The target was the protealysin inhibitor emfourin from Aureibaculum.

Target sequence: MFYNIHISGGFANIQREYEGKLDIDIQQKENLKKVLNNPNLVNENKNLTDAFVYDVKLNIDGKIYGATFNESTIPQEIVNLVDEIEKSTT

Starting nanobody, numbered sequentially along the chain: QVQLQESGGGLVQAGGSLRLSCAASGRTSRIFATGWFRQAPGKEREFVAAVARLEGATYNADSVKGRFTISRDNAKNTVSLQMNSLKPEDTAVYYCAASDISTYREEYYDYWGQGTQVTVSS

Predicted starting complex, target first:
Amino acid sequence: MFYNIHISGGFANIQREYEGKLDIDIQQKENLKKVLNNPNLVNENKNLTDAFVYDVKLNIDGKIYGATFNESTIPQEIVNLVDEIEKSTT
Amino acid sequence: QVQLQESGGGLVQAGGSLRLSCAASGRTSRIFATGWFRQAPGKEREFVAAVARLEGATYNADSVKGRFTISRDNAKNTVSLQMNSLKPEDTAVYYCAASDISTYREEYYDYWGQGTQVTVSS
Repeated sequence: MFYNIHISGGFANIQREYEGKLDIDIQQKENLKKVLNNPNLVNENKNLTDAFVYDVKLNIDGKIYGATFNESTIPQEIVNLVDEIEKSTT
Repeated sequence: QVQLQESGGGLVQAGGSLRLSCAASGRTSRIFATGWFRQAPGKEREFVAAVARLEGATYNADSVKGRFTISRDNAKNTVSLQMNSLKPEDTAVYYCAASDISTYREEYYDYWGQGTQVTVSS
């Protein structure tokens, strides 16, 4: 899987980009496709002007999947993916 | 439920250093920030520093910038505050807190430790 994830805003006014390749199993591929094609409805509105915004683009088996999230709407599958990417880029 | 346990408070001379630690346990899957607030006698509680879930994303209050350094150890699930060049005005109860939002605003921090006393003598 190829990924391009842009993260911006937050209390440190961050602009960060993760780009690369990560090997993931079939179940994780299907879970990621699902959450990017059918993003969760936004939870109860918090005033999130200082929260991080995640622009996610994944190339899974030659097809592009993309969505934009803030910290209240981001699916756990994407949170876990970003955690995994950060571990692999040390 | 998230539990926070602080350690490392104490008495120190002005110009000295102290290191606070915060151990997090429980359901941390949605914690996006862990940080420190402090309350001096007769004052409102104020933000000190925070570290985001994102690697290397930190924020310090202006009053401690250049003197305090916040860091996270993912292997130990701890957040530490290294306090250097301490002044008597740094005397306060220091609270570890955690939020599901990467923010410095206290109202978004739902989880709090019991606090640890830091006393800086002249």

All structures and binding outcomes were computed, and none was checked by experiment.

## Design 1: A50V and Y104L

The binder received A50V in CDR2 and Y104L in CDR3, and predicted binding improved. V50 kept alanine's contact with target F11. Where Y104 had only grazed target F11 and D50, L104 rested against F11 and hydrogen-bonded to D50 through its backbone. Fuller nonpolar cover of F11 may have outweighed the loss of binder R105's salt bridge to D50. Both mutations entered the working design.

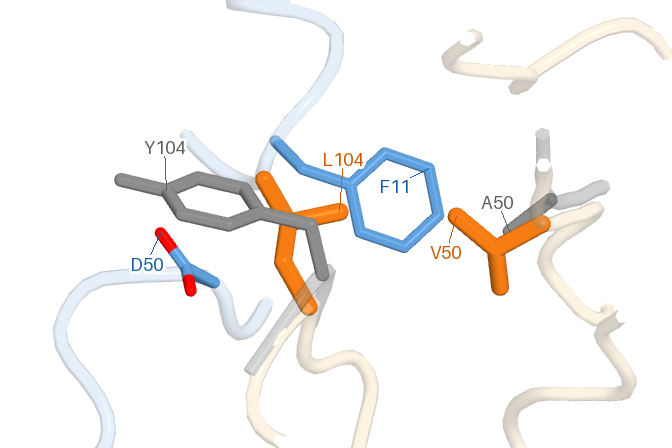
A50V and Y104L beside target F11 and D50, with old side chains gray, new ones orange and target residues blue. The close-ups each come from a single predicted structure, whose polar contacts are dashed; the text follows the consensus of the predictions, so the two can differ.

## Design 2: F32L and S102A

The computed effect of F32L in CDR1 with S102A in CDR3 was strongly unfavorable. F32 had lain against target E71, I74 and V79, while S102 had touched F11 and F52 and hydrogen-bonded to A51 and E71. The variant could not be placed reliably on the target, and the effects of losing the ring and the hydroxyl were inseparable.

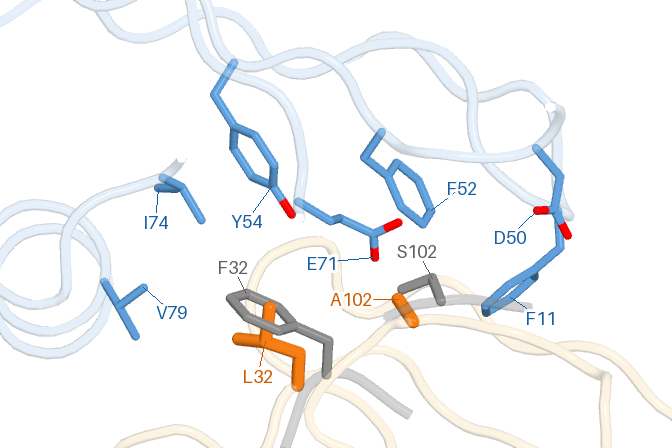
F32L and S102A with target F11, F52, E71, I74 and V79.

## Design 3: V51I and D100P

With V51I in CDR2 and D100P in CDR3, modelled binding was reduced. Binder position 51 only brushed target F11 either way. Proline, being uncharged, gave up D100's salt bridge to target K46, a plausible but unisolated cause.

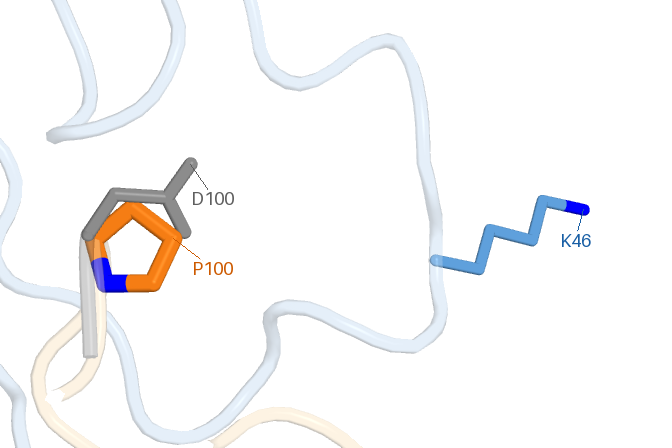
D100P near target K46.

## Design 4: Y59D and S102H

Y59D in CDR2 with S102H brought a large predicted loss against the working design. D59 still touched target F11. H102 kept target F52 and the backbone hydrogen bond to E71, but lost F11, the bond to A51 and the side-chain bond to E71. Histidine may have been too bulky, though D59 could also have contributed.

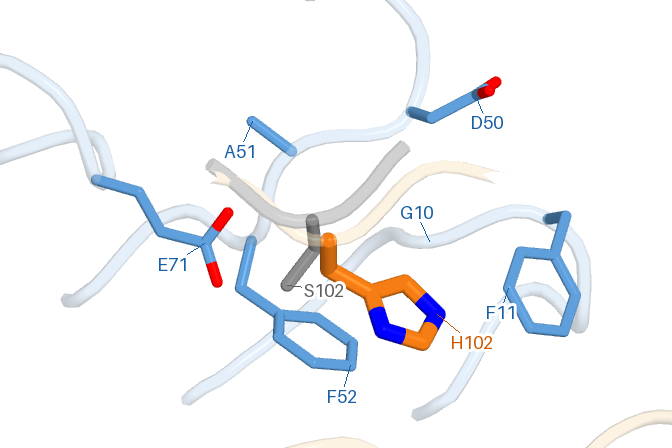
S102H among target F11, A51, F52 and E71.

## Design 5: Y108E

Once Y108E was made in CDR3, the binder was expected to grip more tightly. Both side chains touched target N47, and glutamate may have suited this polar loop better. The contacts did not explain the gain, however, since none was added and binder L104 lost its bond to target D50. Y108E joined the working design.

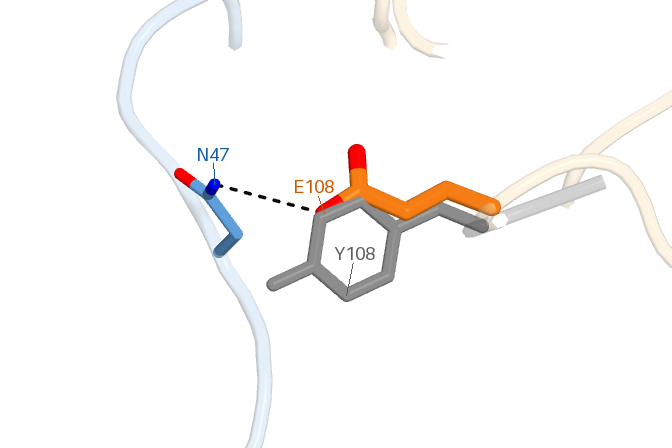
Y108E beside target N47.

## Design 6: L54Y

L54Y was introduced in CDR2, and predicted binding declined sharply. Like leucine, the tyrosine met target I7, F52 and Y54, and it added a hydrogen bond to the last. However, binder E55 lost its backbone bond to target E86 and binder F32 left target I74, suggesting that the larger side chain displaced the binder.

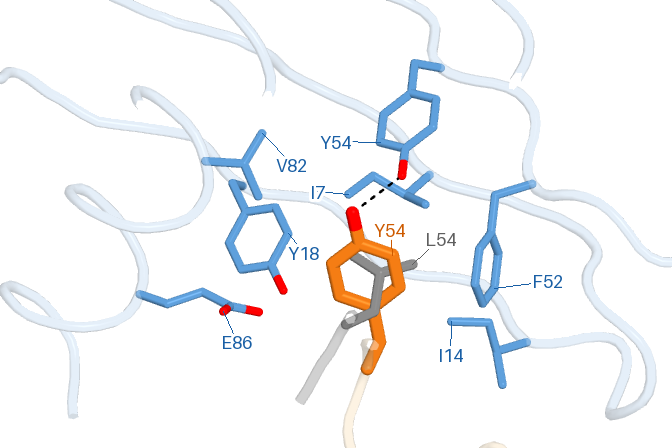
Binder L54Y among target I7, F52, Y54 and E86.

## Design 7: Y59N

Y59N was neutral for computed binding. Asparagine preserved the contact with target F11 and added a hydrogen bond to its backbone, so a ring appeared unnecessary here. The working design kept Y59.

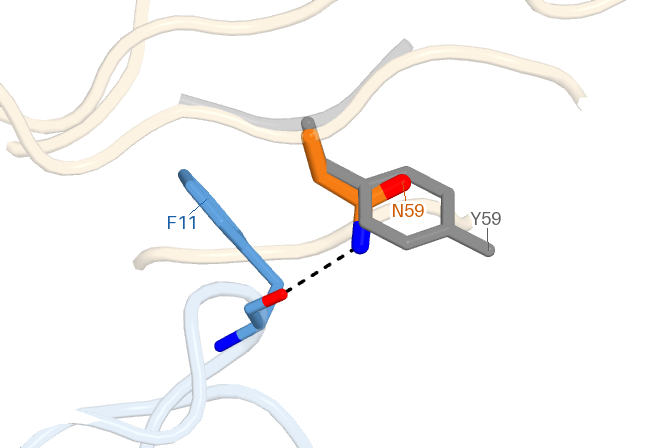
Y59N beside target F11.

## Design 8: L54F and E108D

With L54F and E108D applied, predicted binding was greatly reduced. F54 kept leucine's partners and reached target E86, but binder F32 slipped off target I74 and V79. The shorter D108 hardly reached target N47. The result resembled that of L54Y, consistent with crowding by a ring, although the two mutations were not separated.

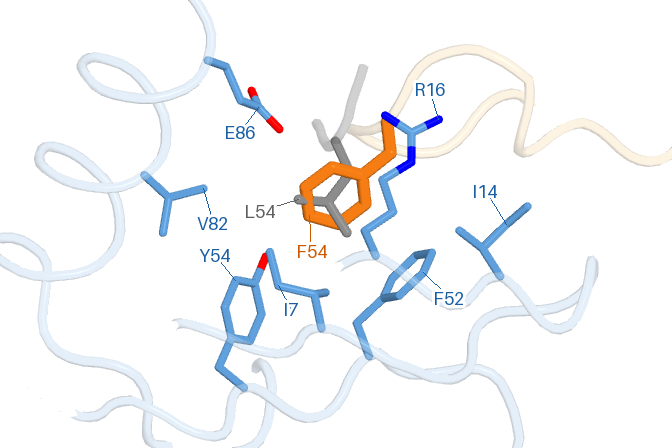
L54F among target I7, F52, Y54 and E86.

## Design 9: E55N and S102H

The modelled outcome for E55N in CDR2 with S102H was a heavy loss. N55 kept the backbone hydrogen bond to target E86 but not that to R16. H102 again lost target F11 and the side-chain bond to E71, and binder V50 and A52 also left F11. The recurrence cast suspicion on histidine without isolating it.

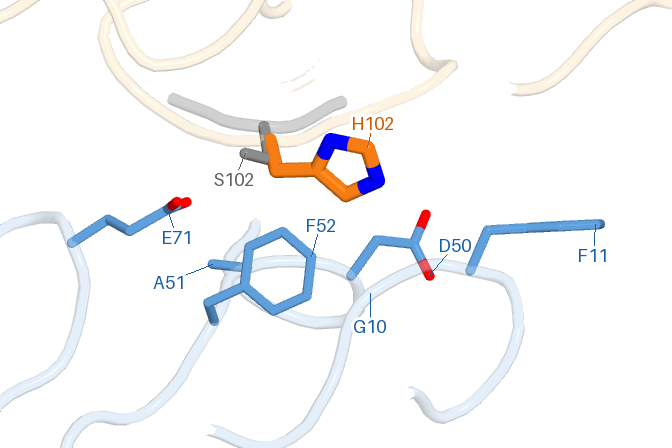
S102H with target G10, F11, A51, F52 and E71.

## Design 10: G56P

After G56P in CDR2, the binder was predicted to hold more loosely. Neither residue did more than skim target R16, but binder L54 shifted from target Y54 toward R16. Proline's rigid backbone may have reshaped the loop.

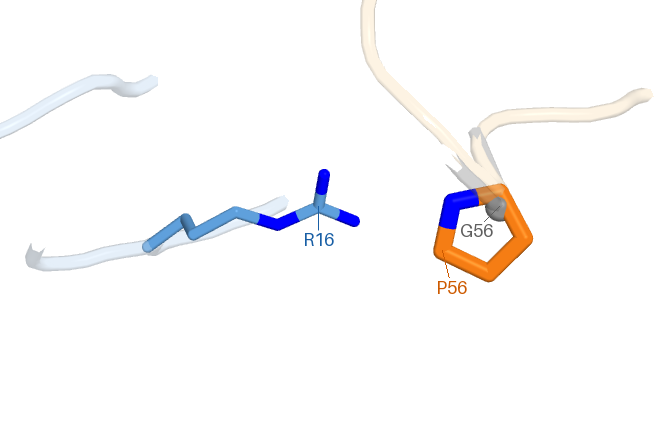
G56P near target R16.

## Design 11: R30F and A52Y

R30F in CDR1 was combined with A52Y in CDR2, and computed binding fell steeply. F30 touched target Q76 but could not replace arginine's hydrogen bonds to the backbone of E71 and I74. Y52 kept target F52 but traded F11 for I14. Either the lost bonds or the added bulk could have been responsible.

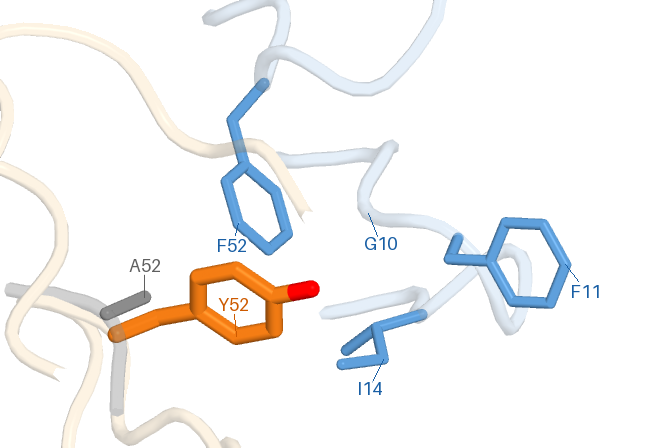
A52Y among target F11, I14 and F52.

## Design 12: R53M

The predicted effect of R53M in CDR2 was highly unfavorable. Arginine had lain along target V79 and formed a salt bridge with D83, whereas methionine made no lasting contact. Binder L54 also left target I7 and F52, suggesting that the charge pair had held the loop in position.

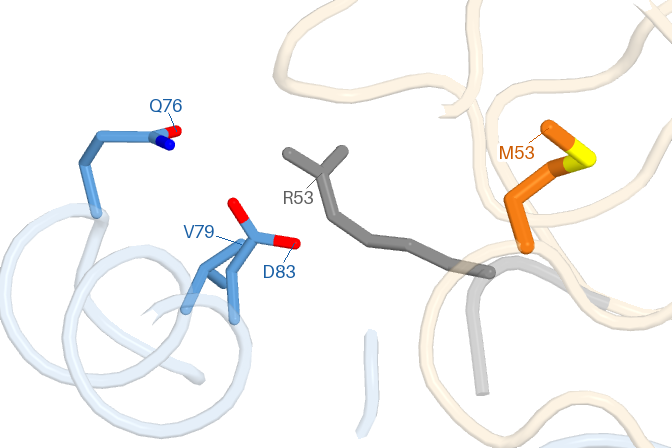
R53M near target Q76, V79 and D83.

## Design 13: F32L

With F32L alone, modelled binding was much weaker. Leucine retained target E71 and V79 but lost I74, and binder R30 lost its hydrogen bonds to the target backbone. The phenyl ring probably filled this site in a way that supported R30, and its removal may have sufficed to undermine design 2.

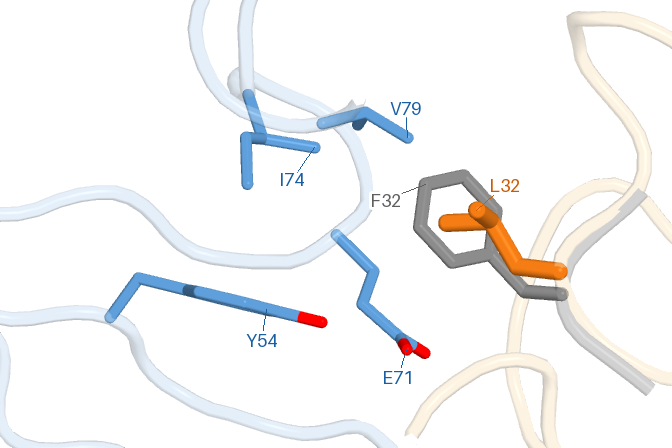
F32L beside target E71, I74 and V79.

## Design 14: L54E

L54E produced a predicted loss against the working design. Glutamate kept target I7 and F52, formed a salt bridge with R16 and hydrogen-bonded to Y18. However, it left target Y54 and brought negative charge close to E86. Together with the aromatic variants, this suggested a preference for a medium-sized nonpolar side chain.

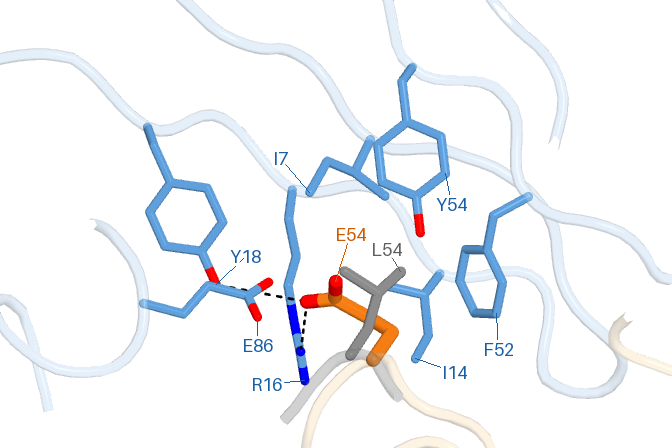
L54E among target I7, R16, Y18, F52 and E86.

## Design 15: F32H and S102V

Once F32H and S102V were made, the expected grip was far looser. No dependable binding arrangement emerged, so the new contacts were unknown. Histidine put a polar ring where F32 had met target I74 and V79, and valine lacked the hydroxyl that had bonded to target E71. Either could have mattered.

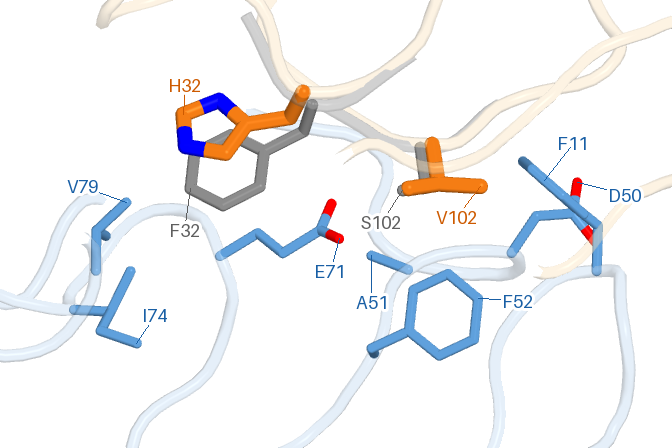
F32H and S102V laid onto the earlier design's pose, with target F11, F52, E71, I74 and V79.

## Design 16: S29A

S29A was made in CDR1, and predicted binding was essentially unchanged. The hydrogen bond to target Q76 came from the binder's backbone and persisted, which probably made the hydroxyl dispensable. The working design kept S29.

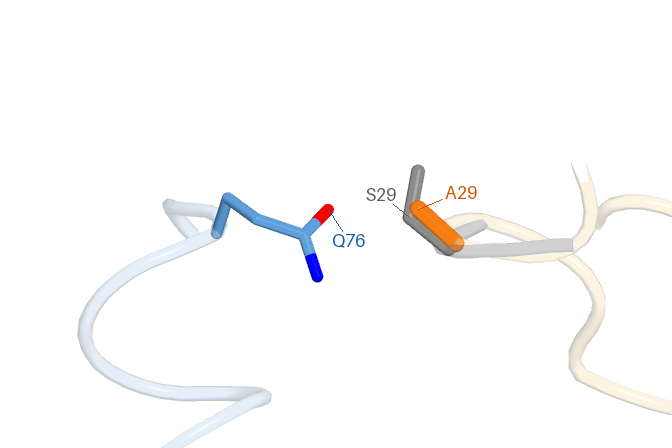
S29A beside target Q76.

## Design 17: F32Y and Y59F

The computed effect of F32Y with Y59F was severely unfavorable. Y32 kept target E71 but exchanged the nonpolar I74 and V79 for Y54, while F59 still touched target F11. Since position 59 had tolerated asparagine, the new hydroxyl at 32 was the likelier cause, though it was not tested alone.

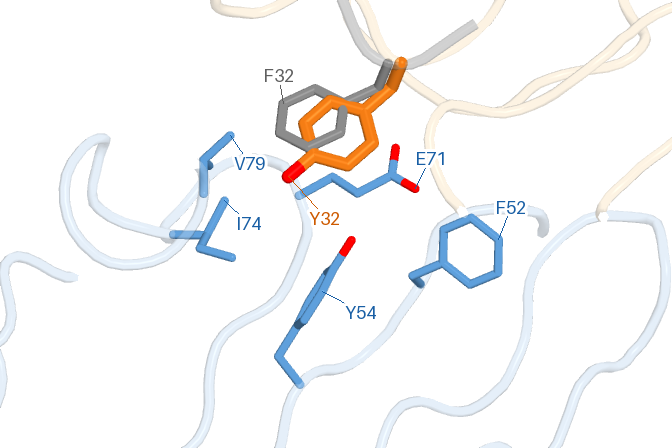
F32Y among target Y54, E71, I74 and V79.

## Final design and target preferences

The best design was design 5, carrying A50V, Y104L and Y108E. It was predicted to bind far better than the starting nanobody, with a confidently modelled interface.

Final sequence: QVQLQESGGGLVQAGGSLRLSCAASGRTSRIFATGWFRQAPGKEREFVAVVARLEGATYNADSVKGRFTISRDNAKNTVSLQMNSLKPEDTAVYYCAASDISTLREEEYDYWGQGTQVTVSS

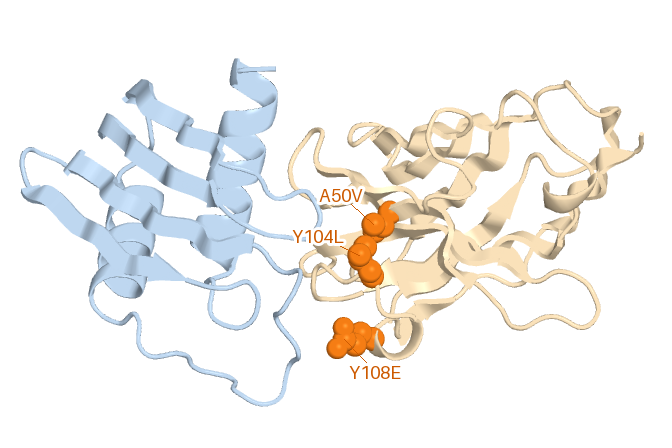
The final complex, with the target pale blue, the binder pale orange and side chains that differ from the start as orange spheres.

The predictions favored compact side chains around target F11 and F52, supplied by binder V50, A52, S102 and L104, with S102 also hydrogen-bonding to target E71. Single mutations supported three requirements in the binder: phenylalanine at 32 against target I74 and V79, arginine at 53 opposite target D83, and leucine at 54 against target I7, F52 and Y54. Glutamate was preferred to tyrosine at binder 108, beside target N47.

Binder R30, E55 and D100 provided further polar anchors, to the target's E71 and I74 backbone, to R16 and E86, and to K46, respectively. These residues, like A52 and S102, were replaced only in pairs, so the case for keeping them was less direct. Binder positions 29 and 59 tolerated alanine and asparagine, respectively.

The predictions argued against rings or negative charge at binder 54, proline at 56, loss of the positive charge at 53, and every replacement tried at 32 and 102. A new hydrogen bond or salt bridge did not improve predicted binding when established contacts nearby were displaced.